The starting design is a 91-residue helical minibinder set against a C-type lectin domain-containing protein from Percomorphaceae fish. Every structure and binding outcome here is computed, and nothing has been measured.

Target: FRYFGTFRTWARAERDCLSLGAQLASVHSFLEHHQIQNLISESGGGNQETWIGASDAEENSIWFWSDGTIFQFTSWCGGQPNNAGGKQSCVVMNHSVNACWNDEQCTASRPYVCVKKR

Starting design: SWTEQDERIVREVVRFFKRRYPRLYRRLRRLRRRGASDEELFRVARRHYKRRGFSDEDVRLLFGIFKFVLREDEGLTSRAERRRFLAFLRQ

Structure prediction before any mutation:
Amino acid sequence: FRYFGTFRTWARAERDCLSLGAQLASVHSFLEHHQIQNLISESGGGNQETWIGASDAEENSIWFWSDGTIFQFTSWCGGQPNNAGGKQSCVVMNHSVNACWNDEQCTASRPYVCVKKR
Amino acid sequence: SWTEQDERIVREVVRFFKRRYPRLYRRLRRLRRRGASDEELFRVARRHYKRRGFSDEDVRLLFGIFKFVLREDEGLTSRAERRRFLAFLRQ
């Protein structure tokens, strides 16, 4: 995993990862979730909400990882995803002190995490 | 100059973008095979992404990738076209 403190919309974050031969991060276990949380903290991100690679941009309410891996593990904050306003198709990590996930408008600008195979 | 890493980036983008947007990819491919223009393909993609809350600027970005993916998946791109695509990703 690699953290980028540059604020990007979700689509621009995805392009930045693609330019490096990477994708927005997928999360498949509590271990990976913790690794990313530590990475954000060590990189100076603190409590900053951070883009990860989940979205339902292809089909509403069907979540996909940008790297094409199976969307099974989740760490949603309580009551999430709630699709507030009807256009929250992208996912941030680090939404609260528990580093849980929230759906968010894809036009919001956030730092992001890329994952490269191996 | 063109590296094995550059080749891998192009291959991975095509692979993952198709898996990420399977329905939109199939729809755009079908329209292109019927002779639809790039403008018609863009209008279809724009309608899809705007419904999901993406900005016009980000739709242009995503469509730029889709257009390359459609051509590359069918083996229709030149070496020069692939180089331009990598430059586009890095902007």

The binder's first helix lies along target Leu18, Gln23 and Asp67, with its Arg20 hydrogen-bonded to target Ser55. Helices 2 and 3 meet the target loop from Ala57 to Asn60. Binder Phe54 nestles among target Trp10, Ala11, Ala57 and Cys106, while helices 4 and 5 cover the target helix around Ala11 and Ser19. Each round alters the incumbent, the best design so far.

## Round 1: Positions 5 and 20

What does Q5N+R20D do? It is predicted to bind worse, and the starting design stays. Binder Gln5 only grazes target Leu20, whereas Arg20 bonds to target Ser55 and rests against Phe64 and Ser66. The variant cannot be placed reliably. A short, negative aspartate may suit this acidic neighborhood poorly, but the substitutions are not separated.

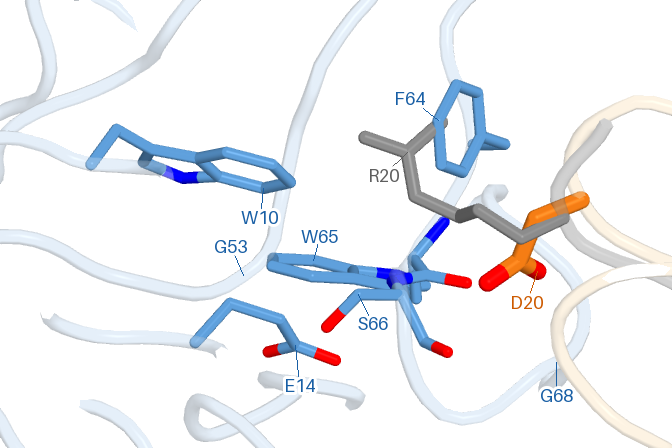
R20D near target Phe64, Trp65 and Ser66, with the old side chain gray, the new one orange and target residues blue. Throughout, dashed lines are the polar contacts of just the one model drawn; the text goes by what most predictions agree on, which may be fewer bonds.

## Round 2: Position 12

How does the charge reversal E12K fare? It is predicted to be tolerated, without displacing the incumbent. Glutamate skims target Gln23 and Lys117, while lysine hydrogen-bonds to the backbone of target Gly21. Binder Arg15 also loses its like-charge encounter with target Lys117, yet these changes bring no clear gain.

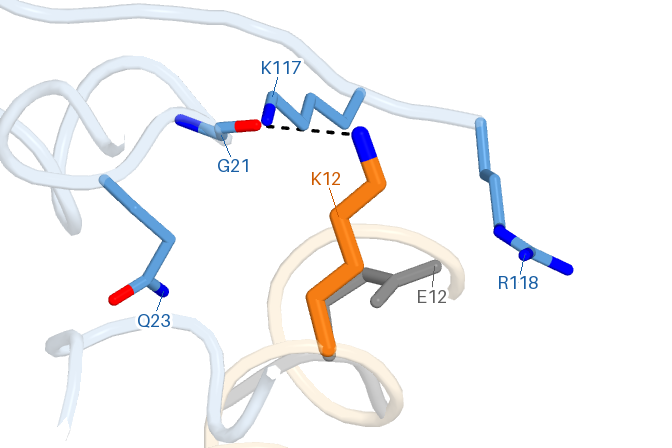
E12K beside target Gly21, Gln23 and Lys117.

## Round 3: Position 52

Does R52K matter? It scores level with the incumbent and is not kept. Lysine preserves arginine's contacts with target Ala57 and Ser89, adding a salt bridge to Asp56 and a hydrogen bond to Asn60. Either long, positive side chain seems to serve here.

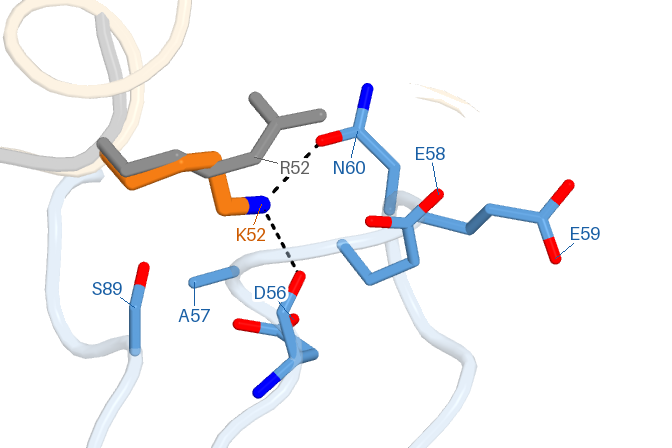
R52K among target Asp56, Ala57, Asn60 and Ser89.

## Round 4: Position 51

What follows from R51T? Predicted binding is essentially unchanged, so the incumbent stays. Both arginine and threonine merely brush target Lys87, suggesting that this helix 3 position contributes little directly.

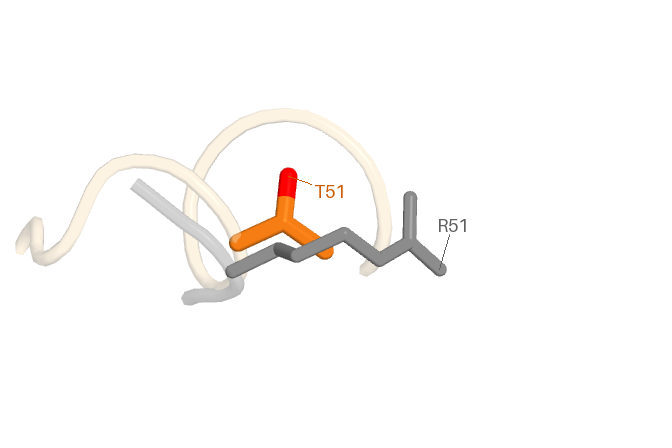
R51T, with no target residue near enough to draw.

## Round 5: Positions 13 and 21

How does V13S+Y21F compare? It is predicted to bind far more tightly and becomes the incumbent. In helix 1, serine gives up most of valine's contact with target Leu18. In the following loop, phenylalanine lies against target Glu58, as tyrosine does.

The start of helix 1 now engages, with binder Gln5, Arg8 and Ile9 reaching target Leu20, Gly21 and Ser19 respectively. Binder Phe16 leaves target Gln23 and Asp67. The helix may be settling into a better position, though neither substitution can take the credit alone.

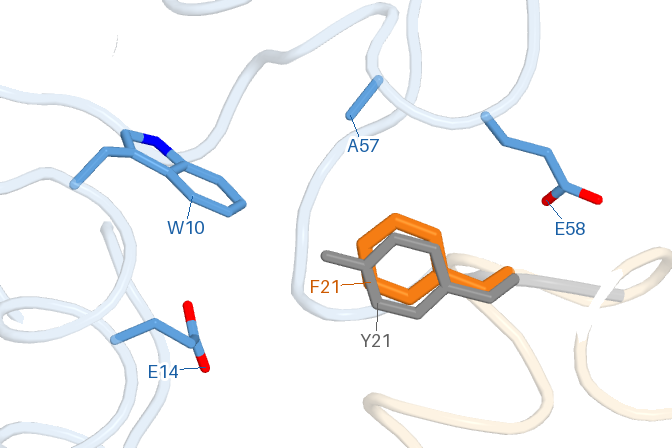
Y21F near target Ala57 and Glu58.

## Round 6: Positions 5, 12, 20 and 49

What comes of Q5E+E12K+R20N+Y49R? It is predicted to bind better, and all four substitutions are carried forward. Binder Glu5 trades a hydrogen bond to the backbone of target Leu20 for a salt bridge with Lys116. Binder Lys12 stays beside target Gln23 and bonds to the backbones of Gly21 and Lys116.

Binder Asn20 leaves target Ser55 for the backbones of Trp65 and Ser66. Where Tyr49 simply touches target Ala57, the binder's new arginine bonds to its backbone and pairs with Glu58. Complementary charges plausibly help, but individual shares are unknown, and E12K alone is neutral in the starting design.

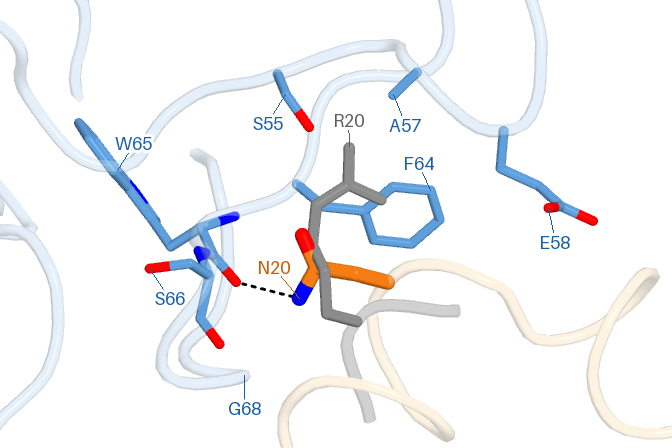
R20N near target Ser55, Trp65 and Ser66.

## Round 7: Position 23

What is the effect of R23I? It scores about the same as the incumbent, which stays. Isoleucine gives up the salt bridge to target Glu59, but still touches Glu58 and bonds to it through the binder's backbone. That salt bridge appears dispensable.

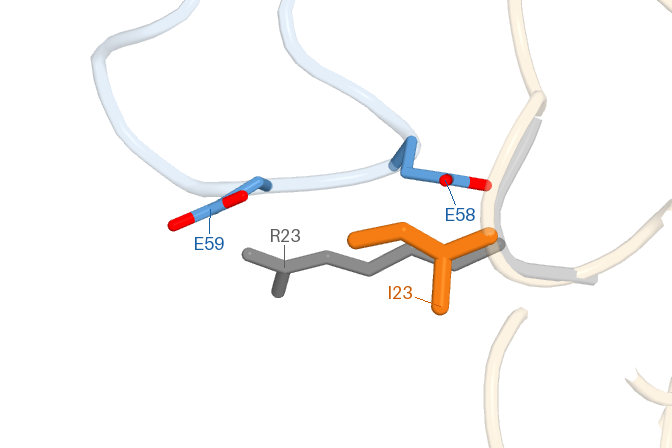
R23I beside target Glu58 and Glu59.

## Round 8: Position 19

How does R19W perform? It is predicted to bind much more weakly and is dropped. Tryptophan still touches target Gly68 but loses arginine's hydrogen bond to its backbone, and binder Phe21 comes away from target Ala57 and Glu58. The rigid ring may disturb how the end of helix 1 sits.

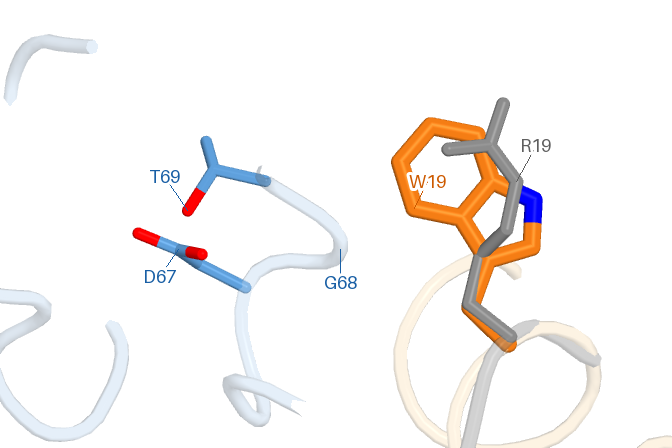
R19W near target Asp67, Gly68 and Thr69.

## Round 9: Positions 5, 12, 13 and 20

Where does E5Q+K12Q+S13A+N20R land? It scores far below the incumbent and is discarded. The glutamines lose the salt bridge to target Lys116 and the bonds to the backbones of Gly21 and Lys116. Binder Ala13 gains contact with target Leu18, and Arg20 returns to target Ser55, while binder Arg15 lets go of target Asp67 and Gly68. Losing the polar anchors of helix 1 is a plausible cause.

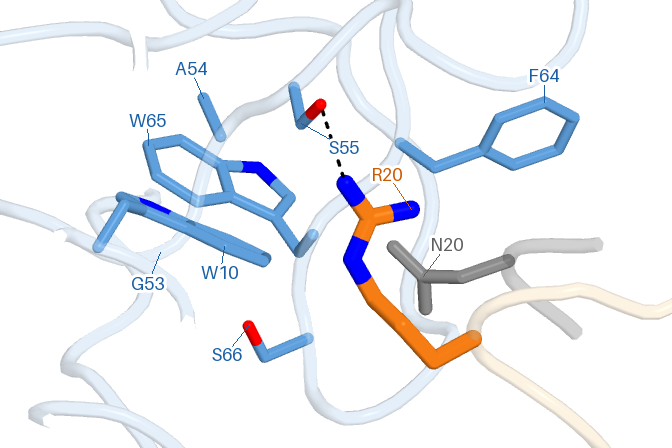
N20R near target Trp10, Ser55 and Ser66.

## Round 10: Positions 5, 12, 15 and 24

What happens with E5Q+K12E+R15M+L24F? The set is predicted to be very damaging and is rejected. Binder positions 5 and 12 fall back on bonds to target Leu20 and Gln23, abandoning Lys116. Methionine cannot reproduce arginine's bond to the backbone of target Asp67, and binder Phe24 loses the main-chain bond that leucine makes to target Glu58. Any of these losses could contribute.

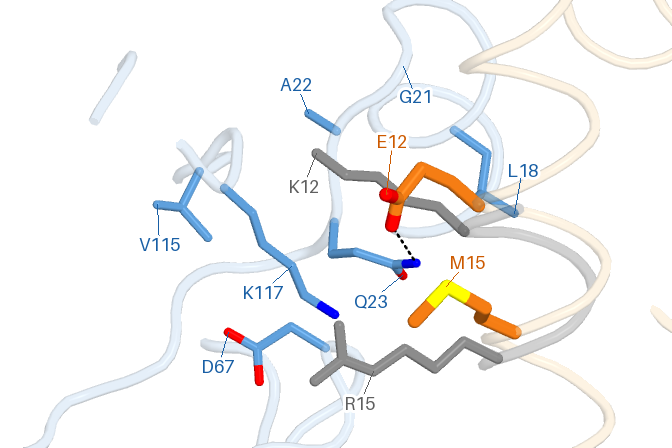
K12E and R15M near target Gly21, Gln23 and Asp67.

## Round 11: Positions 15, 21, 51 and 57

How does R15S+F21Y+R51F+E57R do? It underperforms badly in silico, leaving the incumbent in place. Binder Ser15 falls short of target Asp67 and Gly68, and Tyr21 loses phenylalanine's close fit against target Ala57 and Glu58. Binder positions 51 and 57 have little or no target contact before or after. Binder Lys12, Arg19 and Asn20 also shed hydrogen bonds, suggesting that helix 1 loosens.

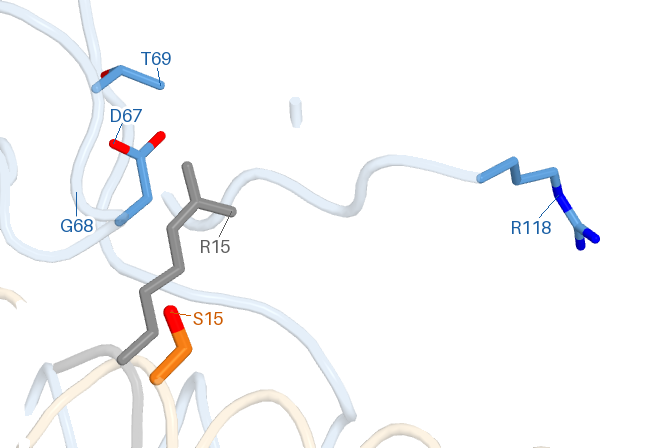
R15S near target Asp67 and Gly68.

## Round 12: Positions 51, 54, 61 and 89

What does R51Y+F54H+L61F+L89A bring? It is predicted to bind far worse and is set aside. Binder Arg51 is peripheral, but Phe54 covers target Ala57 and Cys106, Leu61 meets target Arg12 and Arg15, and Leu89 meets target Arg15 and Ser19. No dependable binding arrangement emerges for the variant. Making these nonpolar residues respectively more polar, bulkier and smaller may spoil the fit.

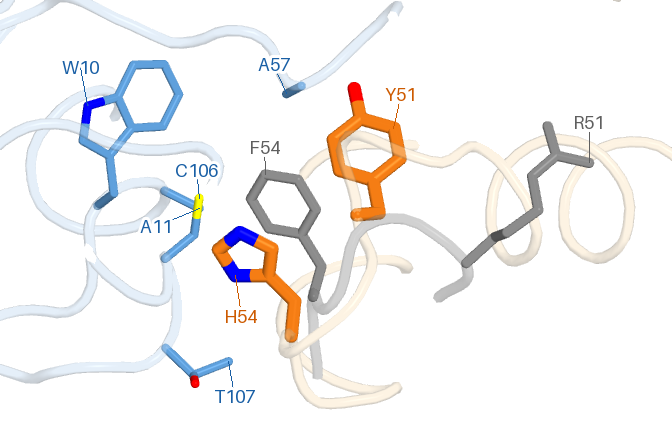
F54H and R51Y laid onto the earlier design's pose, near target Trp10, Ala57 and Cys106.

## Round 13: Positions 20 and 65

How does N20R+I65L turn out? It scores far below the incumbent and is not kept. Binder Arg20 again exchanges asparagine's bonds to target Trp65 and Ser66 for Ser55, while binder Arg15 and Arg19 lose contacts with target Gly68. Binder Leu65 touches target Leu18 more than isoleucine does. The echo of round 9 casts suspicion on N20R, although neither round isolates it.

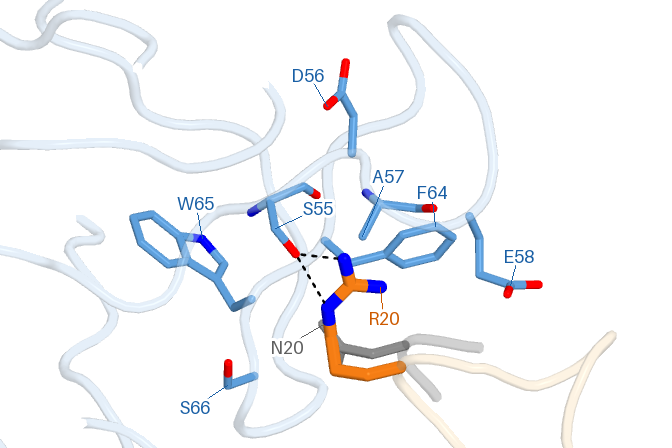
N20R near target Ser55, Phe64 and Ser66.

## Round 14: Position 65

What about I65T? It is predicted to be severely damaging, with no reliable placement on the target, and the incumbent stays. Binder Ile65 hardly reaches target Leu18, so its target contacts do not explain the result. It may instead support the binder's hydrophobic core, which a smaller, polar threonine would weaken.

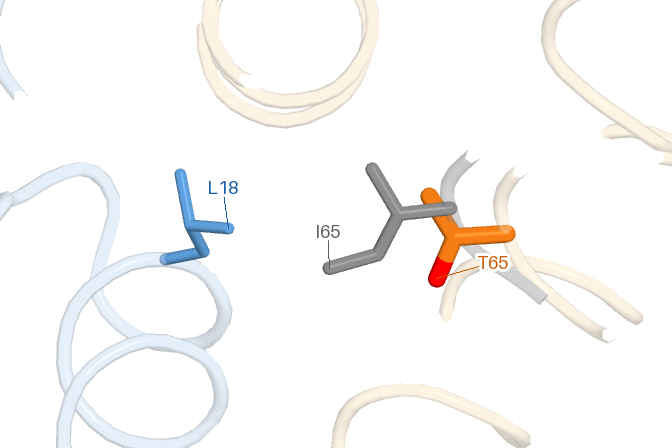
I65T beside target Leu18.

## Round 15: Position 21

What does F21T change? It outperforms the incumbent in silico and replaces it. Threonine keeps phenylalanine's contacts with target Ala57 and Glu58. Binder Arg23 and His48 engage target Glu58 more closely, and binder Arg52 gains a main-chain bond to target Ser89. A smaller side chain may let this loop approach more snugly. Binder Asn20 loses its bonds to target Trp65 and Ser66, so those appear not to be essential.

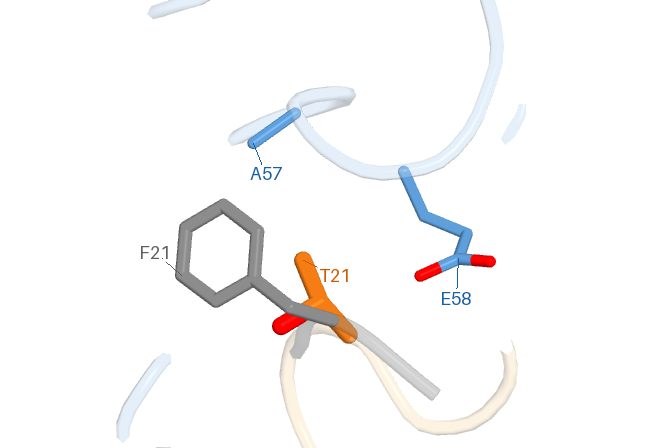
F21T against target Ala57 and Glu58.

## Round 16: Positions 16 and 62

How does F16Y+L62I compare? It is predicted to bind far more weakly and is dropped. Binder Phe16 sits against target Trp10, Glu14 and Ser66, whereas tyrosine moves to target Gln23, and binder Lys12 loses its hold on target Ala22 and Gln23. Binder position 62 touches target Ala11 either way. The added hydroxyl may fit poorly, but an effect of isoleucine cannot be excluded.

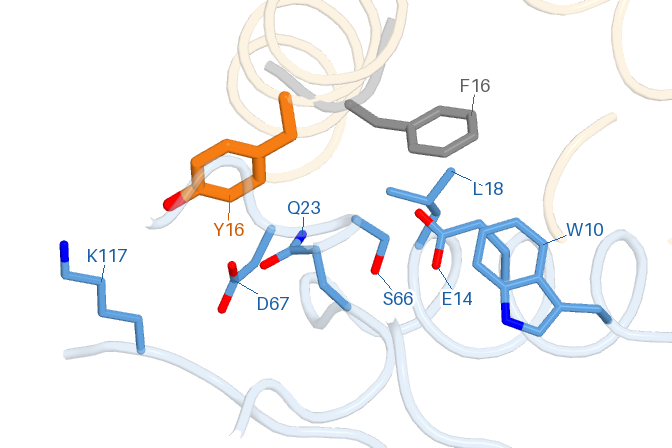
F16Y among target Trp10, Glu14, Gln23 and Ser66.

## What this target wants

The best design comes from round 15, carries Q5E+E12K+V13S+R20N+Y21T+Y49R, and is predicted to bind far better than the start, with a confidently modelled interface.

Final design: SWTEEDERIVRKSVRFFKRNTPRLYRRLRRLRRRGASDEELFRVARRHRKRRGFSDEDVRLLFGIFKFVLREDEGLTSRAERRRFLAFLRQ

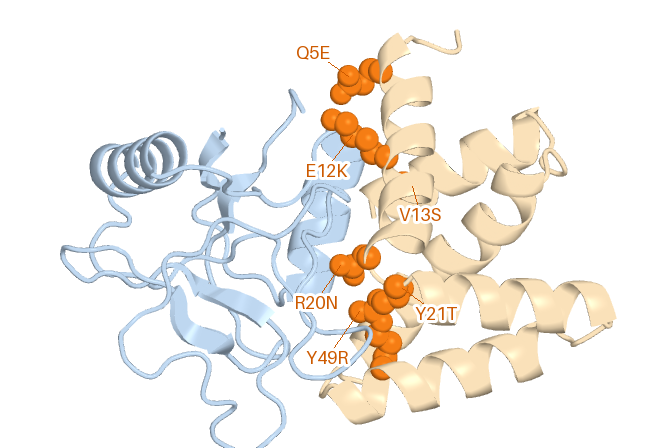
The final complex, with the target pale blue, the binder pale orange and side chains that differ from the start as orange spheres.

The predictions favor a polar first helix on the binder: Glu5 opposite target Lys116, and long, positive hydrogen-bond donors at 12, 15 and 19 along the target backbone near Gly21, Asp67 and Gly68. They also favor retaining binder Ser13 and Asn20, although these enter only in combinations. At the target's acidic loop from Asp56 to Glu59, a small threonine at binder position 21 is preferred to phenylalanine, and arginine or lysine serves at 52. Binder positions 23 and 51 each tolerate the replacement tried.

Nonpolar contact comes from binder Phe16 and Phe54 around target Trp10, and from binder Leu61, Leu62 and Leu89 along the target helix. The evidence for keeping them comes from grouped substitutions, as does the case against arginine or aspartate at 20. The clearest predicted changes to avoid are tryptophan at binder position 19 and threonine at 65, each very damaging on its own.